# Shaping a nanobody against a DUF3870 domain-containing protein

The target is a DUF3870 domain-containing protein: MTVPKVFLSGYAKLPDNTTAQKLYNHLVLVVTAESSTGTILDADCTMATELGRRFIRELLVGYALTRGPDPLVERLNQSYYGHLRKALQTCIKGICLQYGELSRSSTAAQ

The starting nanobody, numbered sequentially along its chain: EVQLVESGGGVVQPGGSLRLSCAASGFTISESNMYWYRQAAGIERELIAAILLFGFPFYVDSVKGRFTISRDNSENTMYLQMNSLRAEDTGLYYCARIPRGLILRMQGINPIASWGQGTLVTVSS

Computed backbone of the complex, before any changes:
């Protein structure tokens, strides 16, 4: 018996996209989560290095999206001080918002 | 109106390859997140691959390394290249579009998603 899972994504524009309007410099963060609890089961993102992607996965896995973004953003801020910090914050906030909205919307859409 | 048409399914021996196509109309494929699901007999549809905005691919573990999702924006078509096929890959393969900001269930049918009719892949010795 499989536990119901959801796929969520967050996007943030990177600050160095100054001249090419068709060049989409975005950070993409994806998570899978248990539907009912919002517990993150896996994560991946478009950071350039495997070490960075693994770091973000380890930071996110186990977090309950029902807690909202603030505790996770604080955890990020305490441990990550690279150029992508604001972009990651934006992605996390988007994923949390998506989870909260979709829980209500899926009830209405049903 | 959104339409999705899958094709490229067929019968293949274990270890073989197939390329599935998902022709889209009524929207621009590069502006949507697109997904492949498969459904084996007696099981709910399950997500196996996605191509997200900006071309970012995602694969579930059971297909990672064997399947490649891609798209051709000039043809408004998504593809799934399936290599090293196994008997457990047998099933109906569906492409799906879901508007941004809506939750995607990894198993089952999301009623808000636009679905194709499916293309059958049979892997048998």
């Amino acid at each position: 018996m499989t536990v119901p899972k959801v796929f969520l994504s967050g996007y943030a524009k990177l600050p160095d996209n100054t001249t090419a309007q068709k060049l989409y410099n975005h950070l993409v963060l994806v998570v899978t989560a248990e539907s009912s609890t919002g517990t993150i089961l896996d994560a991946d993102c478009t950071m350039a290095t495997e070490l960075g992607r693994r770091f973000i996965r380890e930071l996110l896995v186990g977090y309950a999206l029902t807690r909202g973004p603030d505790p996770l953003v604080e955890r990020l801020n305490q441990s990550y001080y690279g150029h992508l910090r604001k972009a990651l914050q934006t992605c996390i906030k988007g994923i949390c918002l998506q989870y909260g909205e979709l829980s209500r919307s899926s009830t209405a859409a049903q | 109106e959104v339409q999705l048409v899958e094709s490229g399914g067929g019968v293949v021996q274990p270890g073989g390859s197939l390329r599935l196509s998902c022709a889209a109309s009524g929207f621009t494929i590069s502006e949507s997140n697109m997904y492949w699901y498969r459904q084996a007999a007696g099981i709910e549809r399950e997500l196996i691959a996605a191509i997200l905005l900006f071309g970012f691919p995602f694969y579930v573990d059971s297909v990672k390394g064997r399947f490649t999702i891609s798209r051709d924006n000039s043809e408004n078509t998504m593809y799934l290249q399936m290599n090293s096929l196994r008997a457990e890959d047998t099933g109906l393969y569906y492409c799906a579009r879901i508007p941004r900001g809506l939750i995607l269930r990894m198993q089952g049918i999301n009623p808000i998603a636009s679905w194709g009719q499916g293309t059958l892949v049979t892997v048998s010795s």

Every structure and every shift in binding described here is a computed prediction, with nothing measured.

## CDR loops on the target's strands

Problem: The first trial changes the binder from N to L at position 33, F to I at position 56 and L to Y at position 104. N33 hydrogen-bonds to target Y11, F56 rests on target V28, V30, C45 and T46, and L104 packs against target F7 while their backbones hydrogen-bond. How does the variant fare?

Solution: Predicted affinity is lower, and the variant cannot be placed reliably on the target. Leucine cannot make N33's side-chain hydrogen bond, but any of the changes could be responsible.

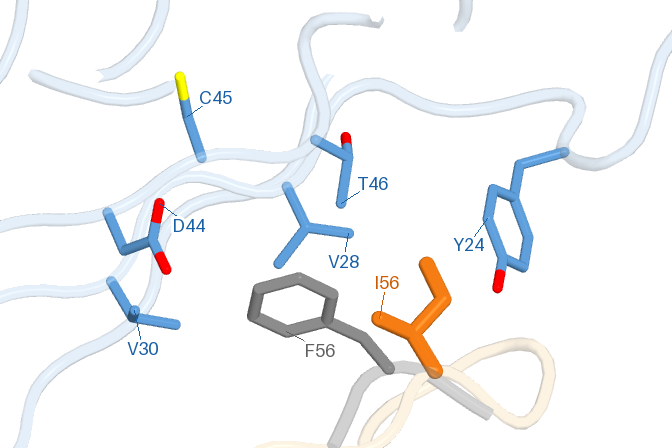
F to I at position 56, with the old side chain gray, the new one orange, and target residues including V28, V30 and T46 blue. In every panel, a dashed line is a polar contact in that particular model; the text counts only contacts that most of the models share.

Problem: Binder L52 and F58 both lean on target F7. What follows from L to R at position 52 with F to Y at position 58?

Solution: The pair is computed to be strongly unfavorable, and no dependable binding arrangement emerges. One plausible cause is arginine bringing a charge into the nonpolar cluster around target F7.

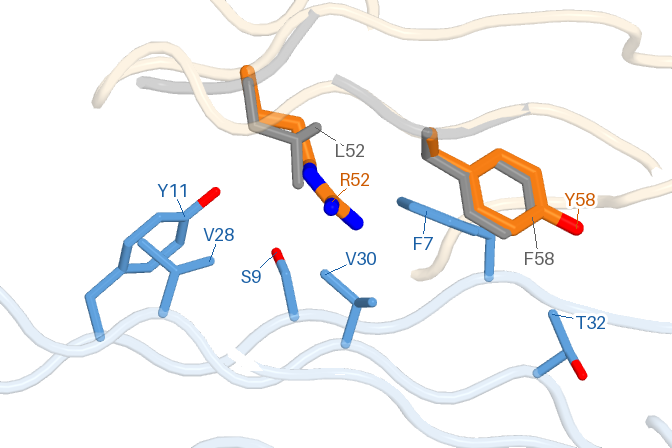
L to R at position 52 and F to Y at position 58, laid onto the earlier design's pose near target F7, S9 and V30.

Problem: Binder M106 makes a backbone hydrogen bond with target K5 and lies against target K5, V6 and T32. What does M to Q at position 106 do?

Solution: It lowers predicted affinity and leaves the placement uncertain. Glutamine has a similar reach, so its polar amide probably suits this patch less well than methionine's nonpolar tip.

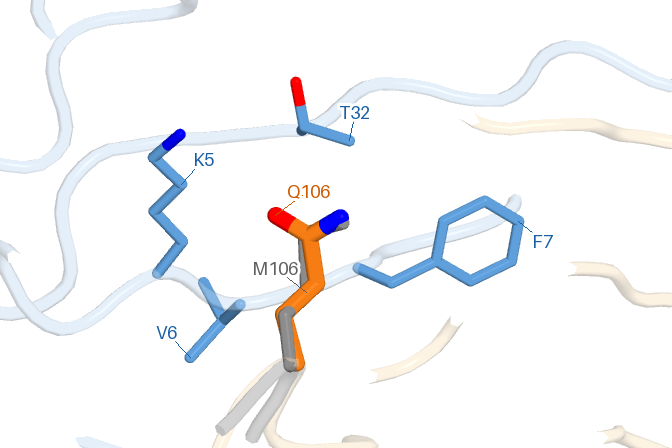
M to Q at position 106, beside target K5, V6, F7 and T32.

Problem: Binder L104 meets target F7 through both packing and a backbone hydrogen bond. How does L to H at position 104 compare with the running best?

Solution: The change is computed to be unfavorable, so the starting design stays ahead. There are no trustworthy contacts to inspect, though a polar ring may fit poorly beside target F7.

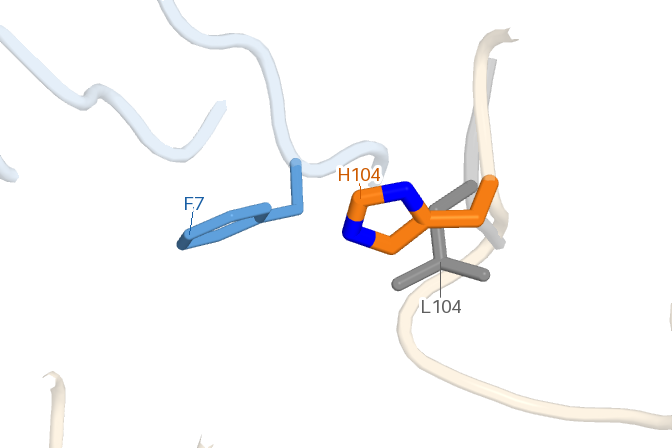
L to H at position 104, beside target F7.

Problem: At the same contact with target F7, what comes of L to V at position 104?

Solution: Predicted affinity is much higher, and this variant becomes the running best. V104 keeps both the backbone bond and the packing with target F7, while binder I103 loses touch with target L8. The contacts alone do not explain the gain. Valine branches at its first side-chain carbon and favors an extended backbone, which may prepare CDR3 to pair with the target's strand.

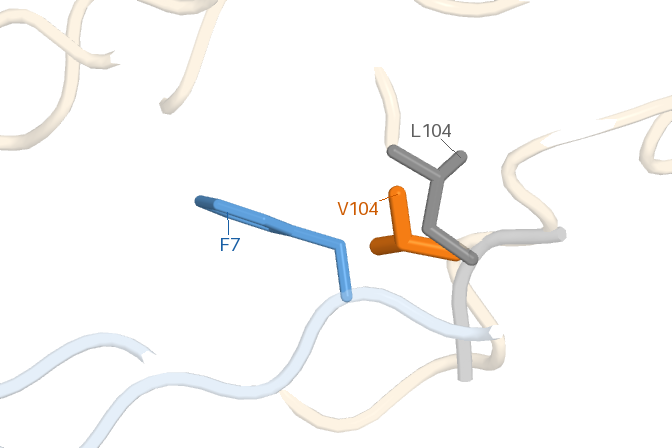
L to V at position 104, beside target F7.

## CDR2 and CDR3 around target D44, Y11 and K5

Problem: This trial combines F to Y at position 56, I to L at position 103 and I to Y at position 112. In the running best, F56 covers target V28, V30, D44, C45 and T46, I103 touches target L102, and I112 has no lasting target contact. Which way does the prediction move?

Solution: The combination is computed to be favorable, and all three changes carry forward. Y56 stays against target V28, V30 and T46 and adds a hydrogen bond to target D44. L103 reaches target V6 and L102, while Y112 finds no steady partner. Binder L53 also picks up target Y11, and binder M106 picks up target F7. Binder D61 no longer lies near the like charge of target D42. Tyrosine plausibly suits a nonpolar patch with an acidic edge, but its share cannot be separated out.

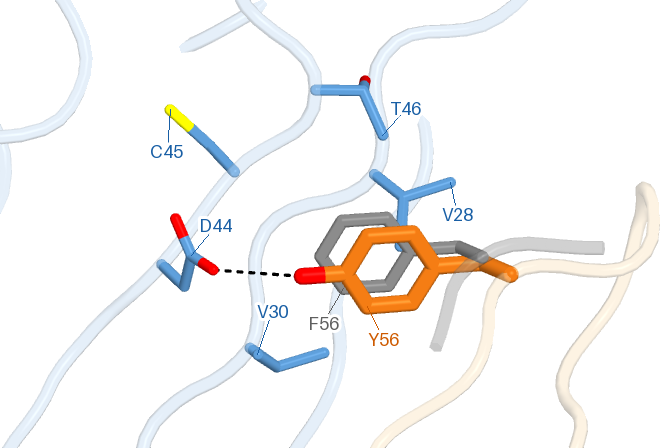
F to Y at position 56, among target V28, V30, D44 and T46.

Problem: Binder Y56 spans target V28, V30, D44 and T46, M106 lies on target K5, V6, F7 and T32, and Q107 hydrogen-bonds to the backbone of target K5. What is the effect of Y to V at position 56, M to V at position 106 and Q to L at position 107?

Solution: Together they give lower predicted affinity, and the binder shifts on the target. V56 retains only target V28 and T46. V106 keeps its backbone bond but loses target F7 and T32, and L107 trades its hydrogen bond for contact with target T2. Shorter reach and missing polar groups may both contribute.

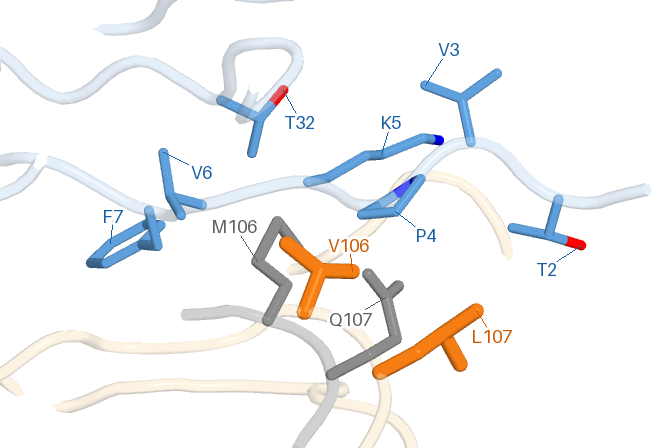
M to V at position 106 and Q to L at position 107, near target T2, K5, F7 and T32.

Problem: Binder Y56 and Q107 hydrogen-bond to target D44 and K5, respectively. What happens with Y to F at position 56 and Q to D at position 107?

Solution: This trial is computed to be unfavorable. F56 still covers the patch but cannot hydrogen-bond to target D44, and D107 only grazes target K5. Binder D61 also approaches target D42 again. The lost hydrogen bonds are a likely cost, though neither change is tested alone.

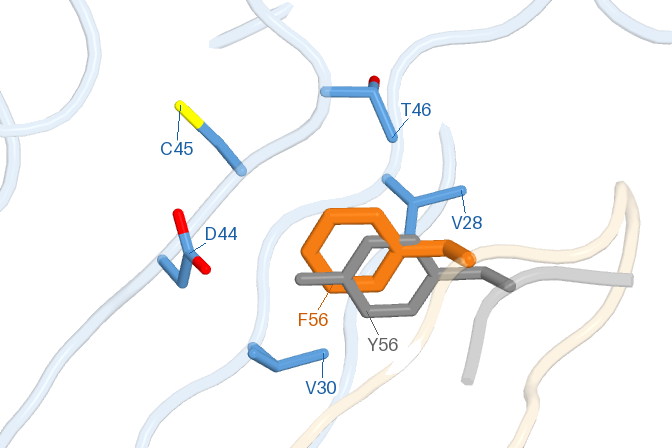
Y to F at position 56, among target V28, V30, D44 and T46.

Problem: Binder L53 sits against target Y11. How does the design respond to L to R at position 53?

Solution: Its predicted affinity is much lower. R53 hardly meets target Y11, suggesting that this aromatic residue is better served by a compact nonpolar neighbor than by a long, charged one.

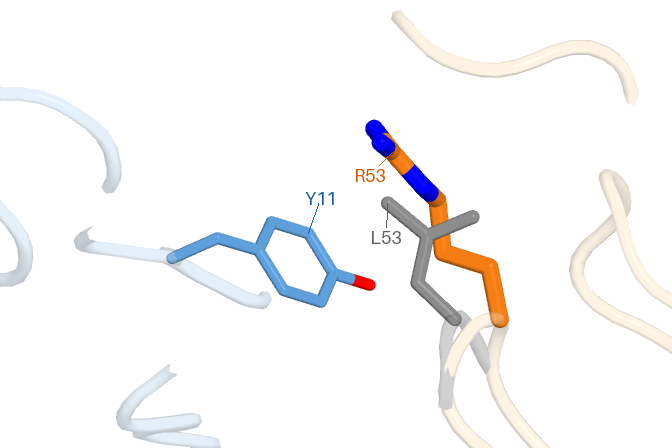
L to R at position 53, beside target Y11.

Problem: Binder Y56 covers target V28, V30 and T46 and bonds to target D44, while F58 touches target F7. Where do Y to D at position 56 and F to L at position 58 leave the design?

Solution: Predicted affinity is far lower, with no reliable model of the complex. Both aromatic rings are gone, and aspartate would put a negative charge near target D44 and its nonpolar neighbors. Either effect could matter.

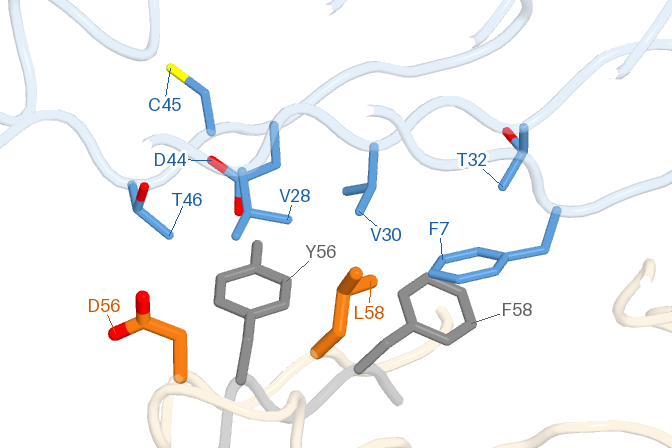
Y to D at position 56 and F to L at position 58, near target F7, V28, V30 and D44.

Problem: Binder Q107 hydrogen-bonds to the backbone of target K5. What does Q to A at position 107 do by itself?

Solution: Alanine is computed to be unfavorable. It makes no sustained target contact, and binder M106 loses target F7. Glutamine's amide probably helps hold this stretch of CDR3 in place, which also fits the trials containing L107 and D107.

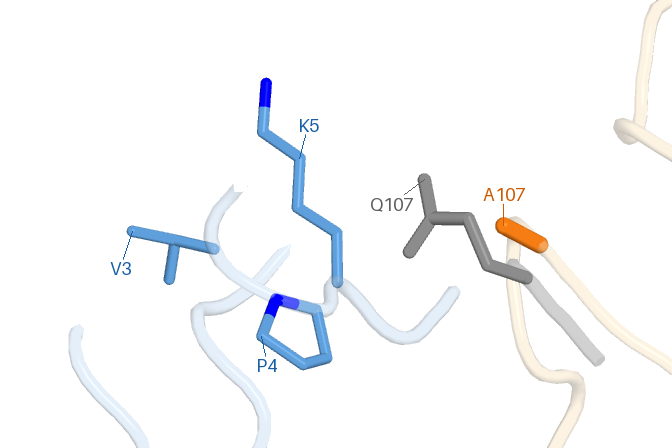
Q to A at position 107, near target V3, P4 and K5.

## Around target F7

Problem: Binder F58 rests against target F7, and binder L102 has a backbone hydrogen bond to target Q98. What results from F to R at position 58 with L to I at position 102?

Solution: The result is lower predicted affinity. R58 contacts target F7 and V30 and forms a salt bridge with target D44, but I102 loses the bond to target Q98 and binder M106 slips off target F7. The salt bridge may not repay those losses or the cost of drawing charges out of water. Either change could be the cause.

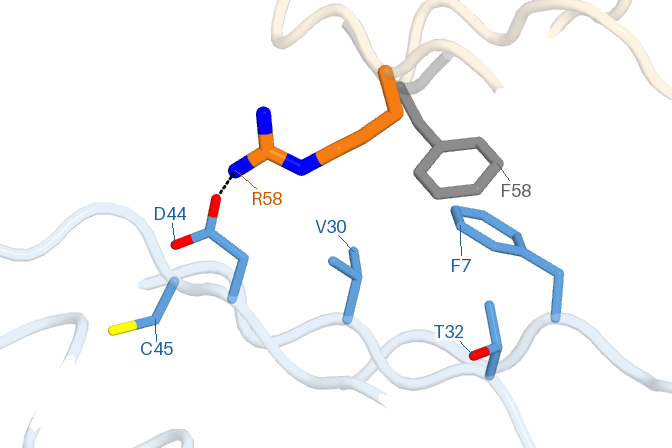
F to R at position 58, near target F7, V30 and D44.

Problem: Starting again from binder F58 against target F7, how does F to Y at position 58 fare alone?

Solution: Predicted affinity is essentially unchanged, and the running best keeps F58. Y58 also lies against target F7, so the hydroxyl appears tolerated. This points to R52 as the likelier burden in the second trial, although the surrounding sequence differed there.

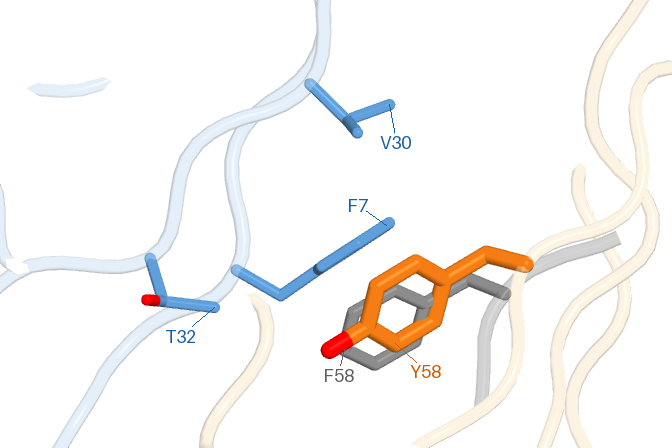
F to Y at position 58, near target F7, V30 and T32.

Problem: Binder V104 both touches target F7 and bonds to its backbone. What is expected from V to M at position 104?

Solution: Methionine is computed to be strongly unfavorable. The backbone bond survives, but the packing with target F7 disappears, as does binder L102's bond to target Q98. Taken with leucine, histidine and tyrosine, this suggests a site suited to a small side chain that branches close to the backbone.

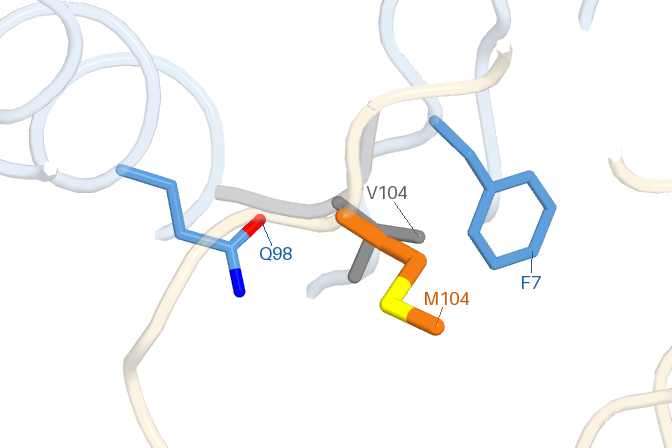
V to M at position 104, with target F7 and Q98.

## CDR3 beside the target's helix

Problem: Binder L103 lies against target V6 and L102. How does L to G at position 103 affect the prediction?

Solution: Predicted affinity is higher, and G103 joins the running best. Glycine only brushes target F7, L8, Q98 and L102, and binder L102 loses its bond to target Q98, so the contacts do not account for the gain. Glycine may relieve crowding or allow a more comfortable turn in the loop.

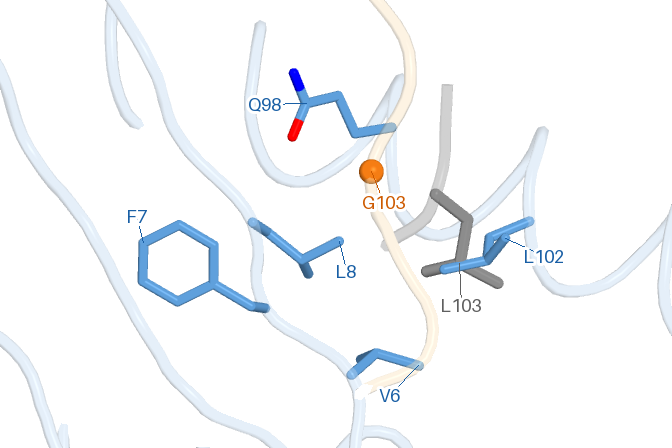
L to G at position 103, among target V6, F7, L8, Q98 and L102.

Problem: Binder P57 has no steady target partner, and binder G101 just skims target Q98. What do P to K at position 57 and G to Q at position 101 bring?

Solution: The pair is computed to be favorable, and both changes are kept. K57 still has no lasting contact, and Q101 remains at the fringe of target Q98. Elsewhere, binder F54 gains packing with target V28, Y56 with target D44, and binder R100 forms a backbone hydrogen bond to target Q98. The benefit may come indirectly through loop shape, from either change or both.

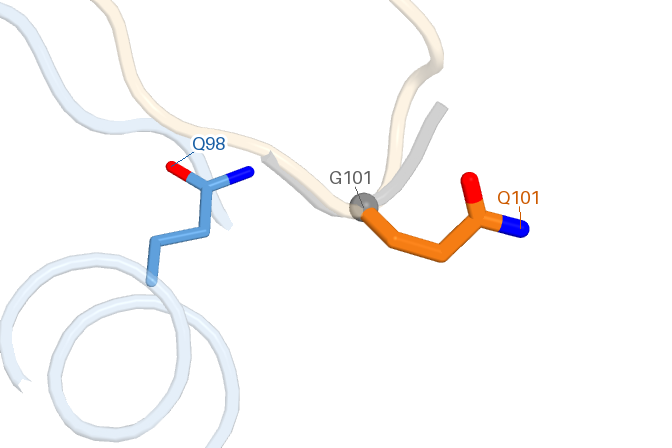
G to Q at position 101, beside target Q98.

Problem: Binder Q101 lightly touches target Q98, and binder L102 grazes target Q98 and E101. How do Q to G at position 101 and L to H at position 102 compare with the running best?

Solution: The pair is computed to be about neutral and is not carried forward. H102 settles against target E101, while binder Y112 meets target E101 and hydrogen-bonds to target S105. These added contacts bring no clear net gain, perhaps because the changes offset each other.

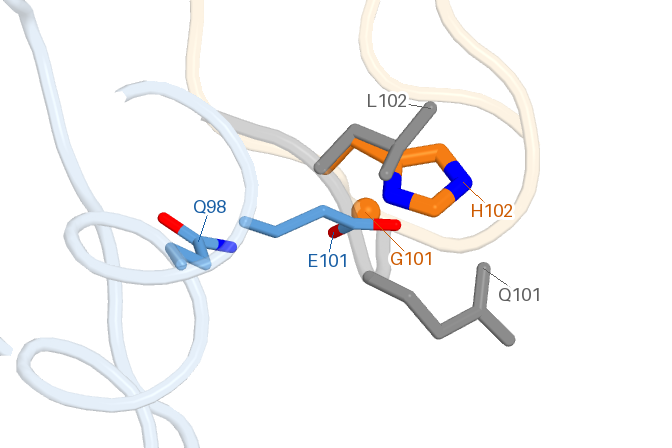
Q to G at position 101 and L to H at position 102, near target Q98 and E101.

## The whole interface

The best design overall carries Y56, K57, Q101, G103, V104 and Y112, and its predicted affinity is much higher than the starting design's.

Its sequence: EVQLVESGGGVVQPGGSLRLSCAASGFTISESNMYWYRQAAGIERELIAAILLFGYKFYVDSVKGRFTISRDNSENTMYLQMNSLRAEDTGLYYCARIPRQLGVRMQGINPYASWGQGTLVTVSS

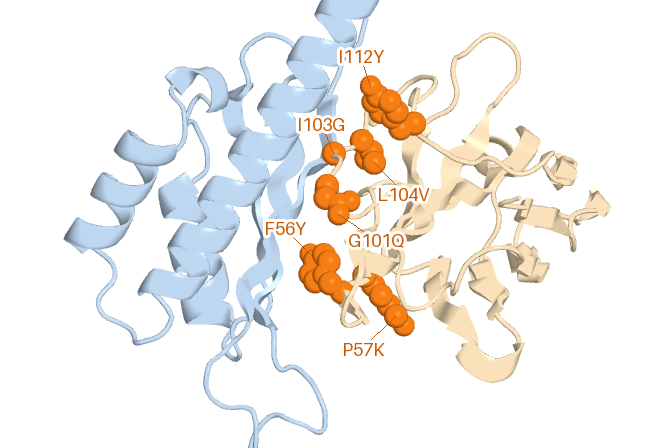
The final complex, with the target pale blue, the binder pale orange, and side chains that differ from the start as orange spheres.

The predictions favor a CDR3 that pairs with the target's strand, with backbone hydrogen bonds from binder positions 104 and 106 to target F7 and K5. They prefer compact valine at 104, long nonpolar methionine at 106, and glutamine at 107 to reach the backbone of target K5. Glycine is preferred to leucine at 103 despite making less contact.

They also favor nonpolar cover for the target's aromatic residues. Binder Y35, L47, L52 and F58 gather around target F7, with tyrosine serving about equally at 58. Binder L53 and F54 lie against target Y11, which also hydrogen-bonds to binder N33. At binder position 56, the leading designs use tyrosine to cover target V28, V30 and T46 while bonding to target D44.

The clearest things to avoid in the binder are arginine at 53, larger residues at 104, glutamine at 106 and loss of the amide at 107. The predictions also disfavor charged residues at 52, 56 and 58, although each appears only alongside another change.